Scientist: How does the starting design, an antibody Fv, sit on its target, an ABM domain-containing protein?

Target: MNHAIRVVAILQAKPGKAAELEAVLKAAVVPSRQEACCHEYTLHVDRENPGRFVFIETWSDMDAIERHRVTQHYGIMGAAAADLVQDKQVLLLNEVPGQ

Starting design: VH: QVQLQQSGPRLVRPSQTLSLTCAISGDSVNIDFRVWSWIRQSPSRGLEWLGRTMYAVVWLNDYAVSVKSRITVNPDTSRNQFTLQLNSVTPEDTALYYCARKDVGGENPKEYFDYWGQGTLVTVSS VL: QSALTQPASVSGSPGQSITISCTGTSSDVGLILLVSWYQQHPDKAPKVLLYEVSKRASGVSSRFSGSKSGNTASLTISGLQAEDQADYHCSSTLNGPINVFGGGTKLTVL

Predicted complex (target, then binder):
């Protein structure tokens, strides 16, 4: 059975940078969804913290994630976001069996 | 069919600004996820990527470390072109300059430069 | 200094196979995961042959193939022909937003 990997990436904008960060993060959505092994790639904002953005992603396997992280669109987003982000957390998740 | 047509001077004096233009036909400079780059070539350094601009929600630019303090790449949507400005040139900037496109917004994003301009040989000398 | 190293030159006779290497200067194998290869004849712009290591661009002969092993990507040209005499360049991204080229390899067909 193939083990798809869920990714949750949480990015806190620096004070005053939420609108600019949102624009930069949105730029990565379409090209990431077009990657062959990407099953989900969506951008969300925290309802109680309008400066906290969350990517929810699903990938076929770790090779897909490694390839994603070296794509041009991933690198462009990362470079543009570097001075806009105060804090970032990335979780790679296995679904708990038996649900 | 996409074509990139370059123009600009072939001789530039040291300390001046090198300016080149790449006119686009068959595509638009402001279509999302089109990466518009300048690349130069010399016998001593081979092909050297200099920088790019790309529109995706906003204009995003990145430049090679070697020229970052002197380079600007600007889109021009009204003329459907993009330009290279390289300040304070020296003879080391003598090279054949190319503009090139990468399309990262299509189905299965492409990690290569698919269209190139014809090249402009620029000599920096007195 | 490029992050991608290629031999300066290679040579072969018609009908032979030759291989051109493109090695990342760091141990990070991610640098060569999305390598592209370009052919350049004199006085012409580069033309893409391969992307993502081994995928052929539209219209490119199956004589051109690509592979990787460890931190090295390779371009192989089988059934070498006189018109294959050209410069060959590998390219990839470095730390995401930056594009890099190898130093280039001059192929001489003897």
């Amino acid at each position: 059975m193939n083990h798809a990997i869920r990714v949750v990436a949480i990015l806190q904008a620096k004070p005053g940078k939420a609108a600019e960060l949102e624009a930069v993060l949105k730029a990565a959505v379409v090209p990431s969804r077009q990657e062959a092994c990407c099953h989900e790639y969506t951008l969300h904002v925290d309802r109680e913290n309008p400066g906290r953005f969350v990517f929810i992603e699903t990938w076929s396997d770790m090779d897909a994630i490694e390839r994603h992280r070296v794509t041009q669109h991933y690198g462009i987003m990362g470079a543009a976001a570097a001075d806009l982000v105060q804090d970032k957390q990335v979780l790679l998740l296995n679904e708990v069996p038996g649900q | 069919q996409v074509q990139l047509q370059q123009s600009g001077p072939r001789l530039v004096r040291p300390s001046q600004t090198l300016s080149l233009t790449c006119a686009i036909s068959g595509d638009s400079v402001n279509i999302d996820f089109r990466v518009w780059s300048w690349i130069r070539q010399s016998p001593s350094r081979g092909l050297e990527w200099l920088g790019r601009t790309m529109y995706a929600v906003v204009w995003l630019n990145d430049y090679a470390v070697s020229v970052k303090s002197r380079i600007t790449v600007n889109p021009d949507t009204s003329r459907n072109q993009f330009t290279l400005q390289l300040n304070s040139v020296t003879p080391e900037d003598t090279a054949l300059y190319y503009c090139a496109r990468k399309d990262v917004g299509g189905e299965n994003p492409k990690e290569y430069f698919d269209y190139w301009g014809q090249g402009t040989l620029v000599t920096v000398s007195s | 200094q490029s992050a991608l190293t290629q031999p300066a030159s290679v040579s072969g006779s018609p009908g032979q196979s030759i291989t051109i290497s493109c090695t990342g200067t760091s141990s990070d194998v991610g640098l060569i995961l999305l390598v592209s290869w370009y052919q350049q004849h004199p006085d012409k712009a580069p033309k893409v042959l391969l992307y993502e290591v081994s995928k052929r661009a539209s219209g490119v002969s199956s004589r051109f193939s690509g592979s990787k092993s460890g931190n090295t990507a390779s371009l192989t040209i089988s059934g070498l022909q006189a018109e294959d005499q050209a410069d060959y360049h590998c390219s990839s991204t470095l730390n995401g937003p930056i594009n890099v080229f190898g130093g280039g390899t001059k192929l001489t067909v003897l």

Colleague: Every structure and binding effect here is a prediction, not an experimental result. Numbering is sequential along the target and the binder's heavy (HC) and light (LC) chains.

The site is mostly helical. HC Phe33, Ala56 and Val57 cover the target stretch from Ala23 to Pro31, while HC Arg52, Met54 and Leu60 gather around target Ile76. LC Leu33 and Leu34 rest on target Val70, and both CDR3 loops hydrogen-bond to target Gln72.

Scientist: What does HC p.Val58Lys do?

Colleague: Val58, in HC CDR2, only grazes target Ala23. The variant is predicted to bind more tightly and becomes the working design. Lysine forms a salt bridge with target Asp83, lies against target Ala80 and hydrogen-bonds to its backbone. Its reach and charge probably help, though the pose also shifts, bringing HC Phe33 onto target Ile76 as HC Arg52 and Leu60 leave it.

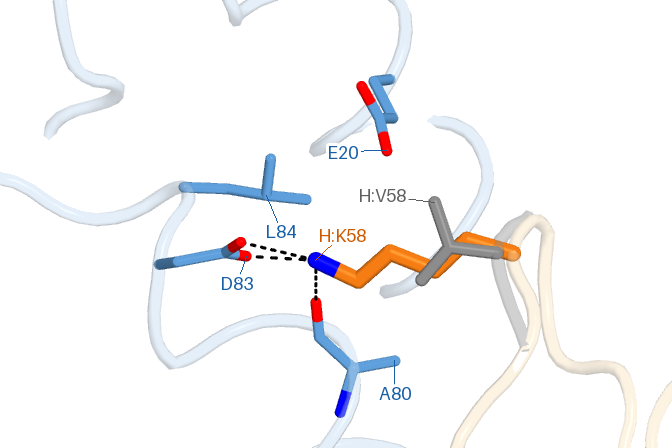
HC p.Val58Lys, with the old binder laid onto the new pose, shows the old side chain in gray, the new in orange, and target Glu20, Ala80 and Asp83 in blue. The close-ups each come from a single predicted structure, whose polar contacts are dashed; some don't hold up in repeat predictions, and the text doesn't count them.

Scientist: And HC p.Glu111Tyr?

Colleague: Glu111, in HC CDR3, touches target Thr71 and hydrogen-bonds to the target's Gln72 backbone and His73. The mutation is computed to be strongly unfavorable and is dropped. No reliable pose emerges, but a bulky ring plausibly cannot replace the carboxylate's bonds.

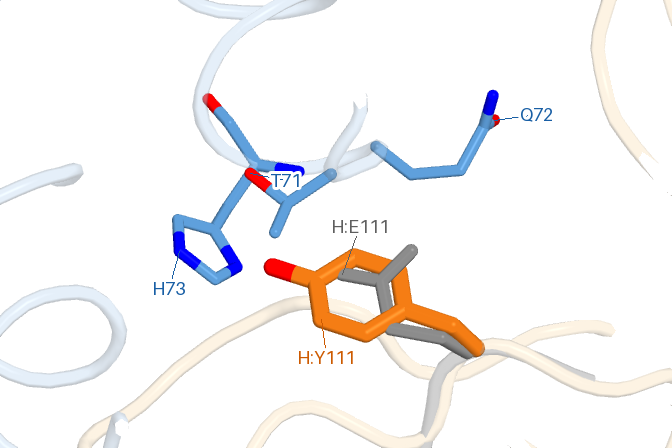
HC p.Glu111Tyr is laid onto the earlier pose beside target Thr71, Gln72 and His73.

Scientist: What about HC p.Pro109Asp + LC p.Leu33His + LC p.Thr93Asp?

Colleague: Pro109 meets target Pro31 and Gln34, Leu33 meets target Glu66, Arg67 and Val70, and Thr93 bonds to that valine's backbone. The combination is predicted to impair binding severely, so the working design stands. Its placement is too uncertain to read contacts from. Making two nonpolar packing residues polar may contribute.

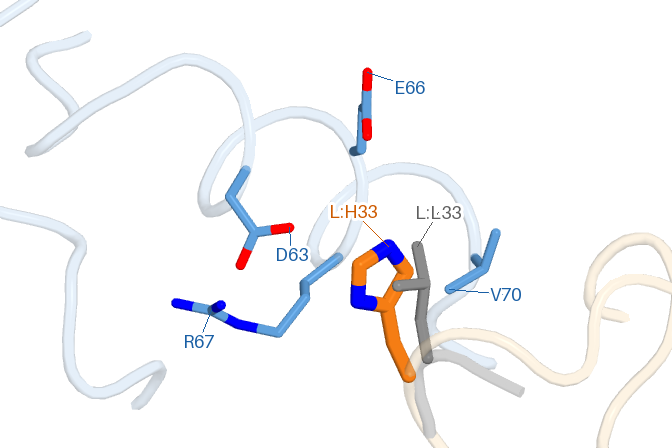
LC p.Leu33His appears with target Glu66, Arg67 and Val70.

Scientist: How does HC p.Ala56Leu fare?

Colleague: This CDR2 alanine scarcely reaches target Val24, Ile76 and Ala80. Leucine is expected to help and is carried forward. It settles against target Ile76 and Ala80, probably filling hydrophobic space that a methyl group leaves open.

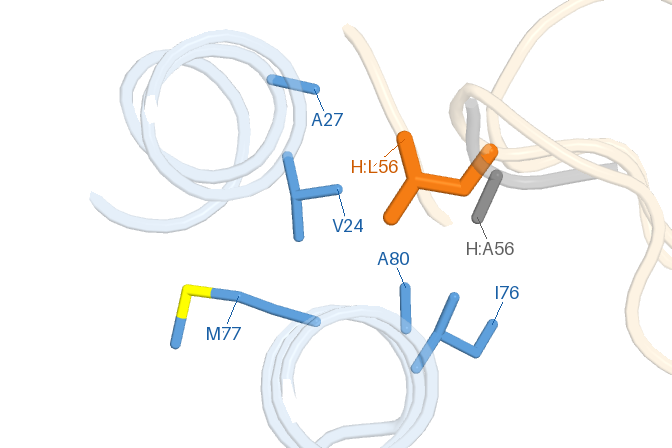
HC p.Ala56Leu is shown with target Ile76, Met77 and Ala80.

Scientist: What comes of HC p.Asp32Asn + LC p.Gly30Arg?

Colleague: These CDR1 residues brush target Ala27 and Val70, respectively. The pair is predicted to be beneficial, and both join the working design. The new side chains remain peripheral, so their own contacts do not explain the gain. Elsewhere, HC Leu56 picks up target Met77, and HC Leu60 reaches target Ala79.

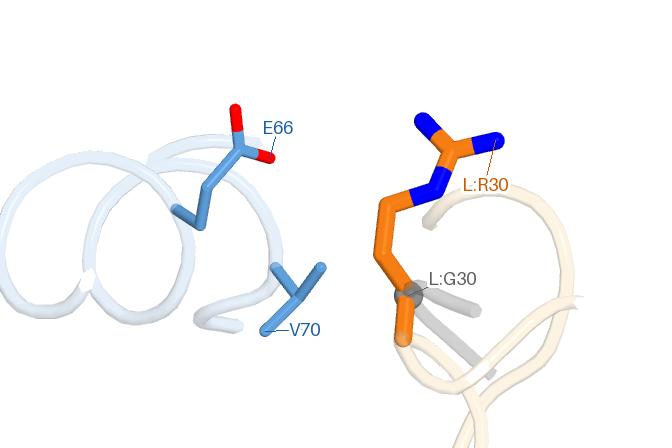
LC p.Gly30Arg is drawn with target Glu66 and Val70.

Scientist: And HC p.Gly106Ser + HC p.Glu111Asp?

Colleague: Gly106 skims target Val30, Pro31 and Gln34, while Glu111 lies on target Thr71 and bonds to the target's Gln72 backbone. This variant is predicted to bind much more weakly and is set aside. Serine stays marginal. Aspartate still touches Gln72 but loses the bond and the Thr71 contact. The shorter acid may simply not reach, although its effect is not isolated.

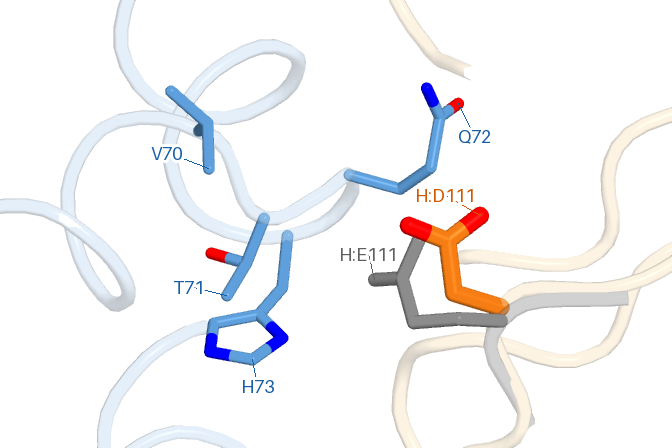
HC p.Glu111Asp appears beside target Thr71, Gln72 and His73.

Scientist: What happens with HC p.Met54Val + HC p.Lys102Gln + HC p.Val104Thr?

Colleague: Met54 rests on target Ile76. In CDR3, Val104 contacts target Gln72, which Lys102 now hardly touches. Together the mutations are predicted to improve binding, and all are kept. Val54 retains Ile76, Gln102 and Thr104 both sit against Gln72, and HC Pro109 gains target His73. Neutral polar neighbors may suit the target's glutamine, but no single mutation can take the credit.

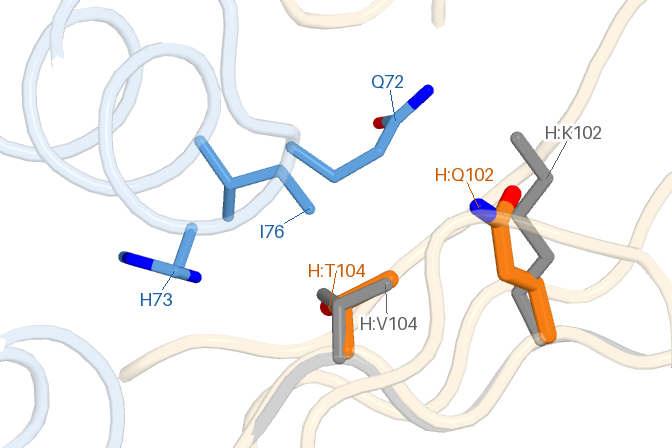
HC p.Lys102Gln + HC p.Val104Thr are shown with target Gln72, His73 and Ile76.

Scientist: How about HC p.Lys58Arg?

Colleague: Lys58 now bridges to target Glu20 and Asp83 and bonds to the target's Ala80 backbone. The swap is predicted to be neutral, so lysine stays. Arginine keeps the backbone bond without the salt bridges, suggesting that those bridges are not essential.

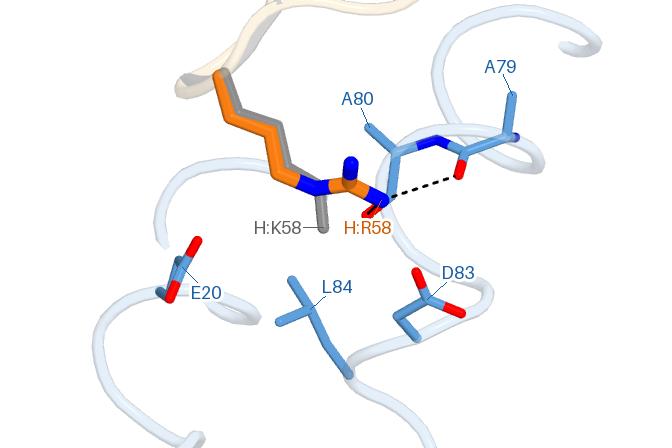
HC p.Lys58Arg is drawn with target Glu20, Ala80 and Asp83.

Scientist: And LC p.Thr93Ile?

Colleague: This CDR3 threonine currently hydrogen-bonds to target Gln72. Predicted binding is about the same, and threonine is retained. Isoleucine packs against Gln72 instead, and LC Gly96 loses its bond there. New bonds from HC Gln102 to Gln72 and from HC Thr104 to target His73 may compensate.

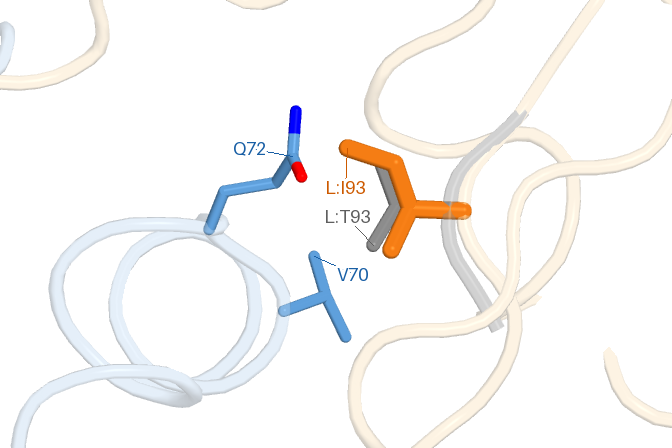
LC p.Thr93Ile appears with target Val70 and Gln72.

Scientist: What does HC p.Glu107Asp do?

Colleague: Glu107, in CDR3, leans on target Val30. Shortening it is expected neither to help nor to hurt, and glutamate remains. Aspartate only brushes target Val30 and Gln34, so that packing probably contributes little.

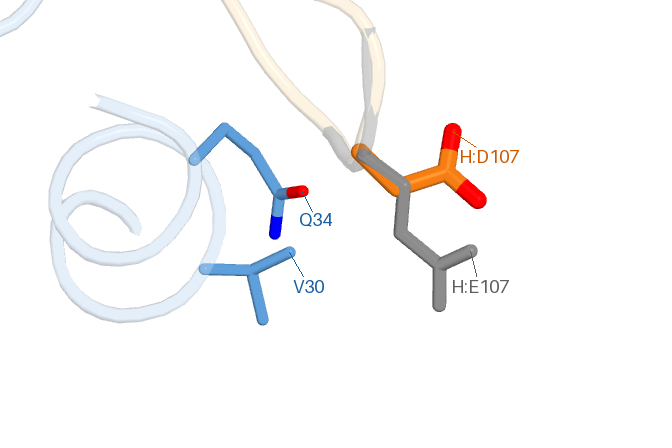
HC p.Glu107Asp is shown beside target Val30 and Gln34.

Scientist: And HC p.Asn32Pro?

Colleague: Asn32 makes glancing contact with target Ala27. Proline is computed to be neutral and is not adopted. It has no consistent target contact, as fits a position at the rim.

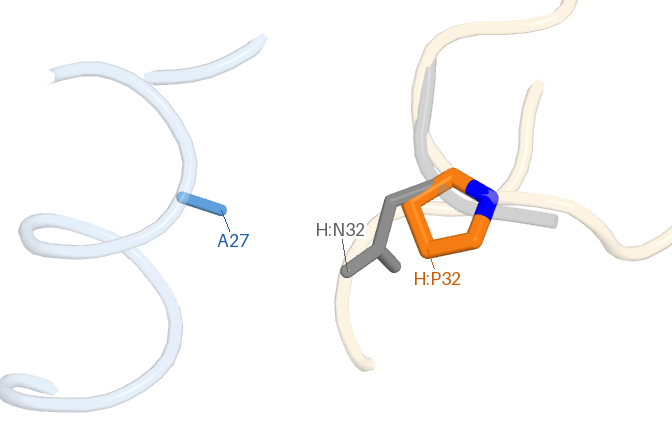
HC p.Asn32Pro is drawn with target Ala27.

Scientist: What about HC p.Val35Met + HC p.Glu107Leu + HC p.Pro109Thr?

Colleague: Val35, in CDR1, grazes target Ile76, Glu107 touches target Val30, and Pro109 nestles among target Pro31, Gln34 and His73. The set is predicted to be highly deleterious and is discarded. Methionine reaches target Gln72, but leucine only skims Gln34, and threonine keeps just His73. Losing proline's packing and rigidity is a plausible cause, among others.

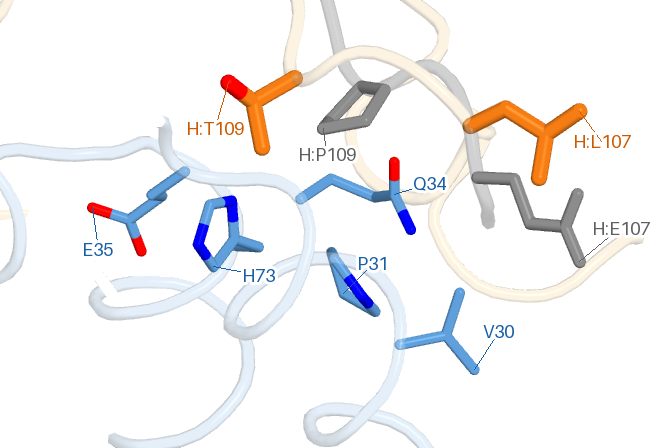
HC p.Glu107Leu + HC p.Pro109Thr appear with target Val30, Pro31, Gln34 and His73.

Scientist: How does HC p.Phe33Met + HC p.Gly105Pro + HC p.Pro109Asn compare?

Colleague: Phe33 spans target Ala27, Ala28, His73 and Ile76. Gly105 lies at the edge of target Pro31, which Pro109 contacts along with target Gln34 and His73. These mutations are expected to hurt and are not kept. Methionine misses Ala28, Pro105 meets Pro31, and Asn109 bonds to the Pro31 backbone but leaves His73. HC Lys58 also loses its bonds to target Glu20 and Ala80. The original rings may fit between the helices better.

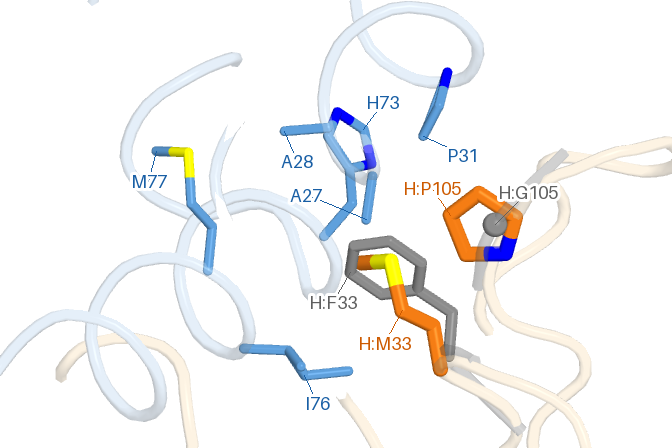
HC p.Phe33Met + HC p.Gly105Pro are shown with target Ala27, Ala28, Pro31, His73 and Ile76.

Scientist: And HC p.Asn32Arg + HC p.Thr104Gln + HC p.Gly105Tyr?

Colleague: Thr104 sits on target Gln72, while Asn32 and Gly105 lightly touch target Ala27 and Pro31. The variant is computed to be very unfavorable, leaving the working design unchanged. Each new residue adds target contacts: arginine with Ala27, glutamine with His73, and tyrosine with Val30 and Pro31. Yet HC Leu56 comes off target Ile76 and Ala80, and HC Lys58 loses its backbone bond. The added bulk may unseat CDR2.

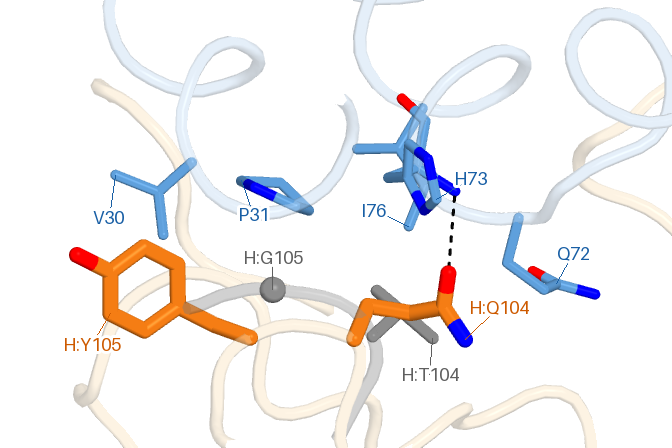
HC p.Thr104Gln + HC p.Gly105Tyr are drawn with target Val30, Pro31, Gln72 and His73.

Scientist: What follows from HC p.Lys58Ile + HC p.Pro109Leu + LC p.Leu33Asp?

Colleague: Lys58 engages target Glu20, Ala80 and Asp83, Pro109 meets target Pro31, Gln34 and His73, and Leu33 covers target Glu66, Arg67 and Val70. The variant is predicted to bind far more weakly and is dropped. Isoleucine keeps only Ala80 packing, Leu109 finds no stable partner, and aspartate touches only Arg67. Losses across the site probably add up, despite a new salt bridge from LC Arg30 to target Asp63.

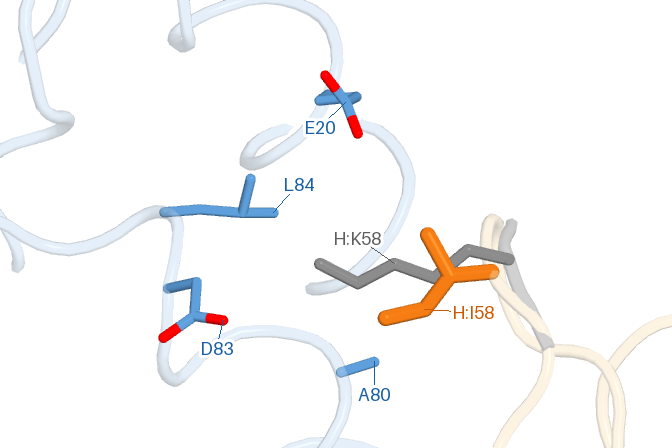
HC p.Lys58Ile appears with target Glu20, Ala80 and Asp83.

Scientist: And LC p.Gly96Asn?

Colleague: This CDR3 glycine bonds through its backbone to target Gln72. The mutation is predicted to be neutral, and glycine stays. Asparagine makes no lasting target contact, so the bond appears dispensable.

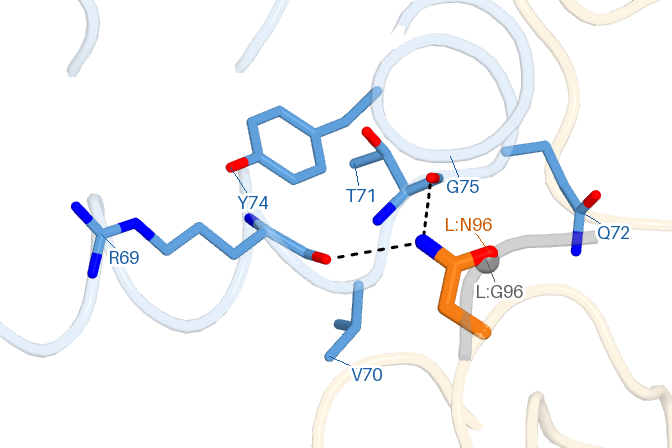
LC p.Gly96Asn is shown with target Val70, Gln72 and Gly75.

Scientist: Which design comes out best overall?

Colleague: The working design, carrying HC p.Asp32Asn + p.Met54Val + p.Ala56Leu + p.Val58Lys + p.Lys102Gln + p.Val104Thr, together with LC p.Gly30Arg. It is predicted to bind far more tightly than the start.

Final design: VH: QVQLQQSGPRLVRPSQTLSLTCAISGDSVNINFRVWSWIRQSPSRGLEWLGRTVYLVKWLNDYAVSVKSRITVNPDTSRNQFTLQLNSVTPEDTALYYCARQDTGGENPKEYFDYWGQGTLVTVSS VL: QSALTQPASVSGSPGQSITISCTGTSSDVRLILLVSWYQQHPDKAPKVLLYEVSKRASGVSSRFSGSKSGNTASLTISGLQAEDQADYHCSSTLNGPINVFGGGTKLTVL

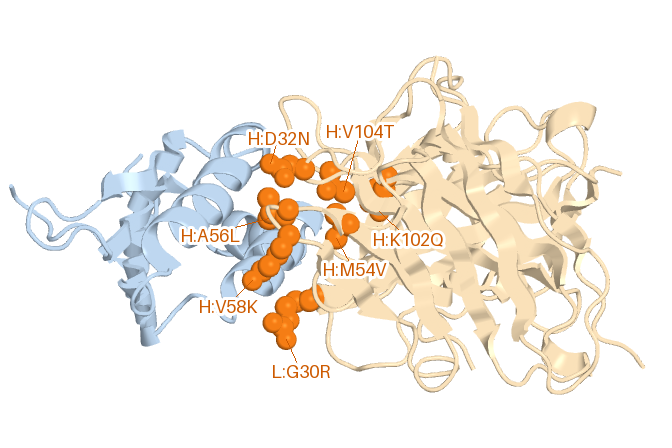
The final complex shows the target in pale blue, the binder in pale orange, and side chains that differ from the start as orange spheres.

Scientist: So what does this target want from a binder?

Colleague: The predictions favor nonpolar cover for its helices: leucine at HC 56 over target Ile76, Met77 and Ala80, phenylalanine at HC 33 between target Ala27 and Ile76, and leucines at LC 33 and 34 around target Val70. Of these, only HC 56 is varied alone. They also favor a long, positive side chain at HC 58 that reaches the target's Ala80 backbone, and glutamate at HC 111 for the target's Gln72 backbone, with HC Gln102 and Thr104 nearby.

They argue against a ring or a shorter acid at HC 111, combined bulk at HC 32, 104 and 105, and replacing HC Pro109, though most of that evidence comes from grouped mutations. HC 32, HC 107, LC 93 and LC 96 each tolerate a substitution with little predicted effect. Extra contacts seem not to pay when they displace the existing packing.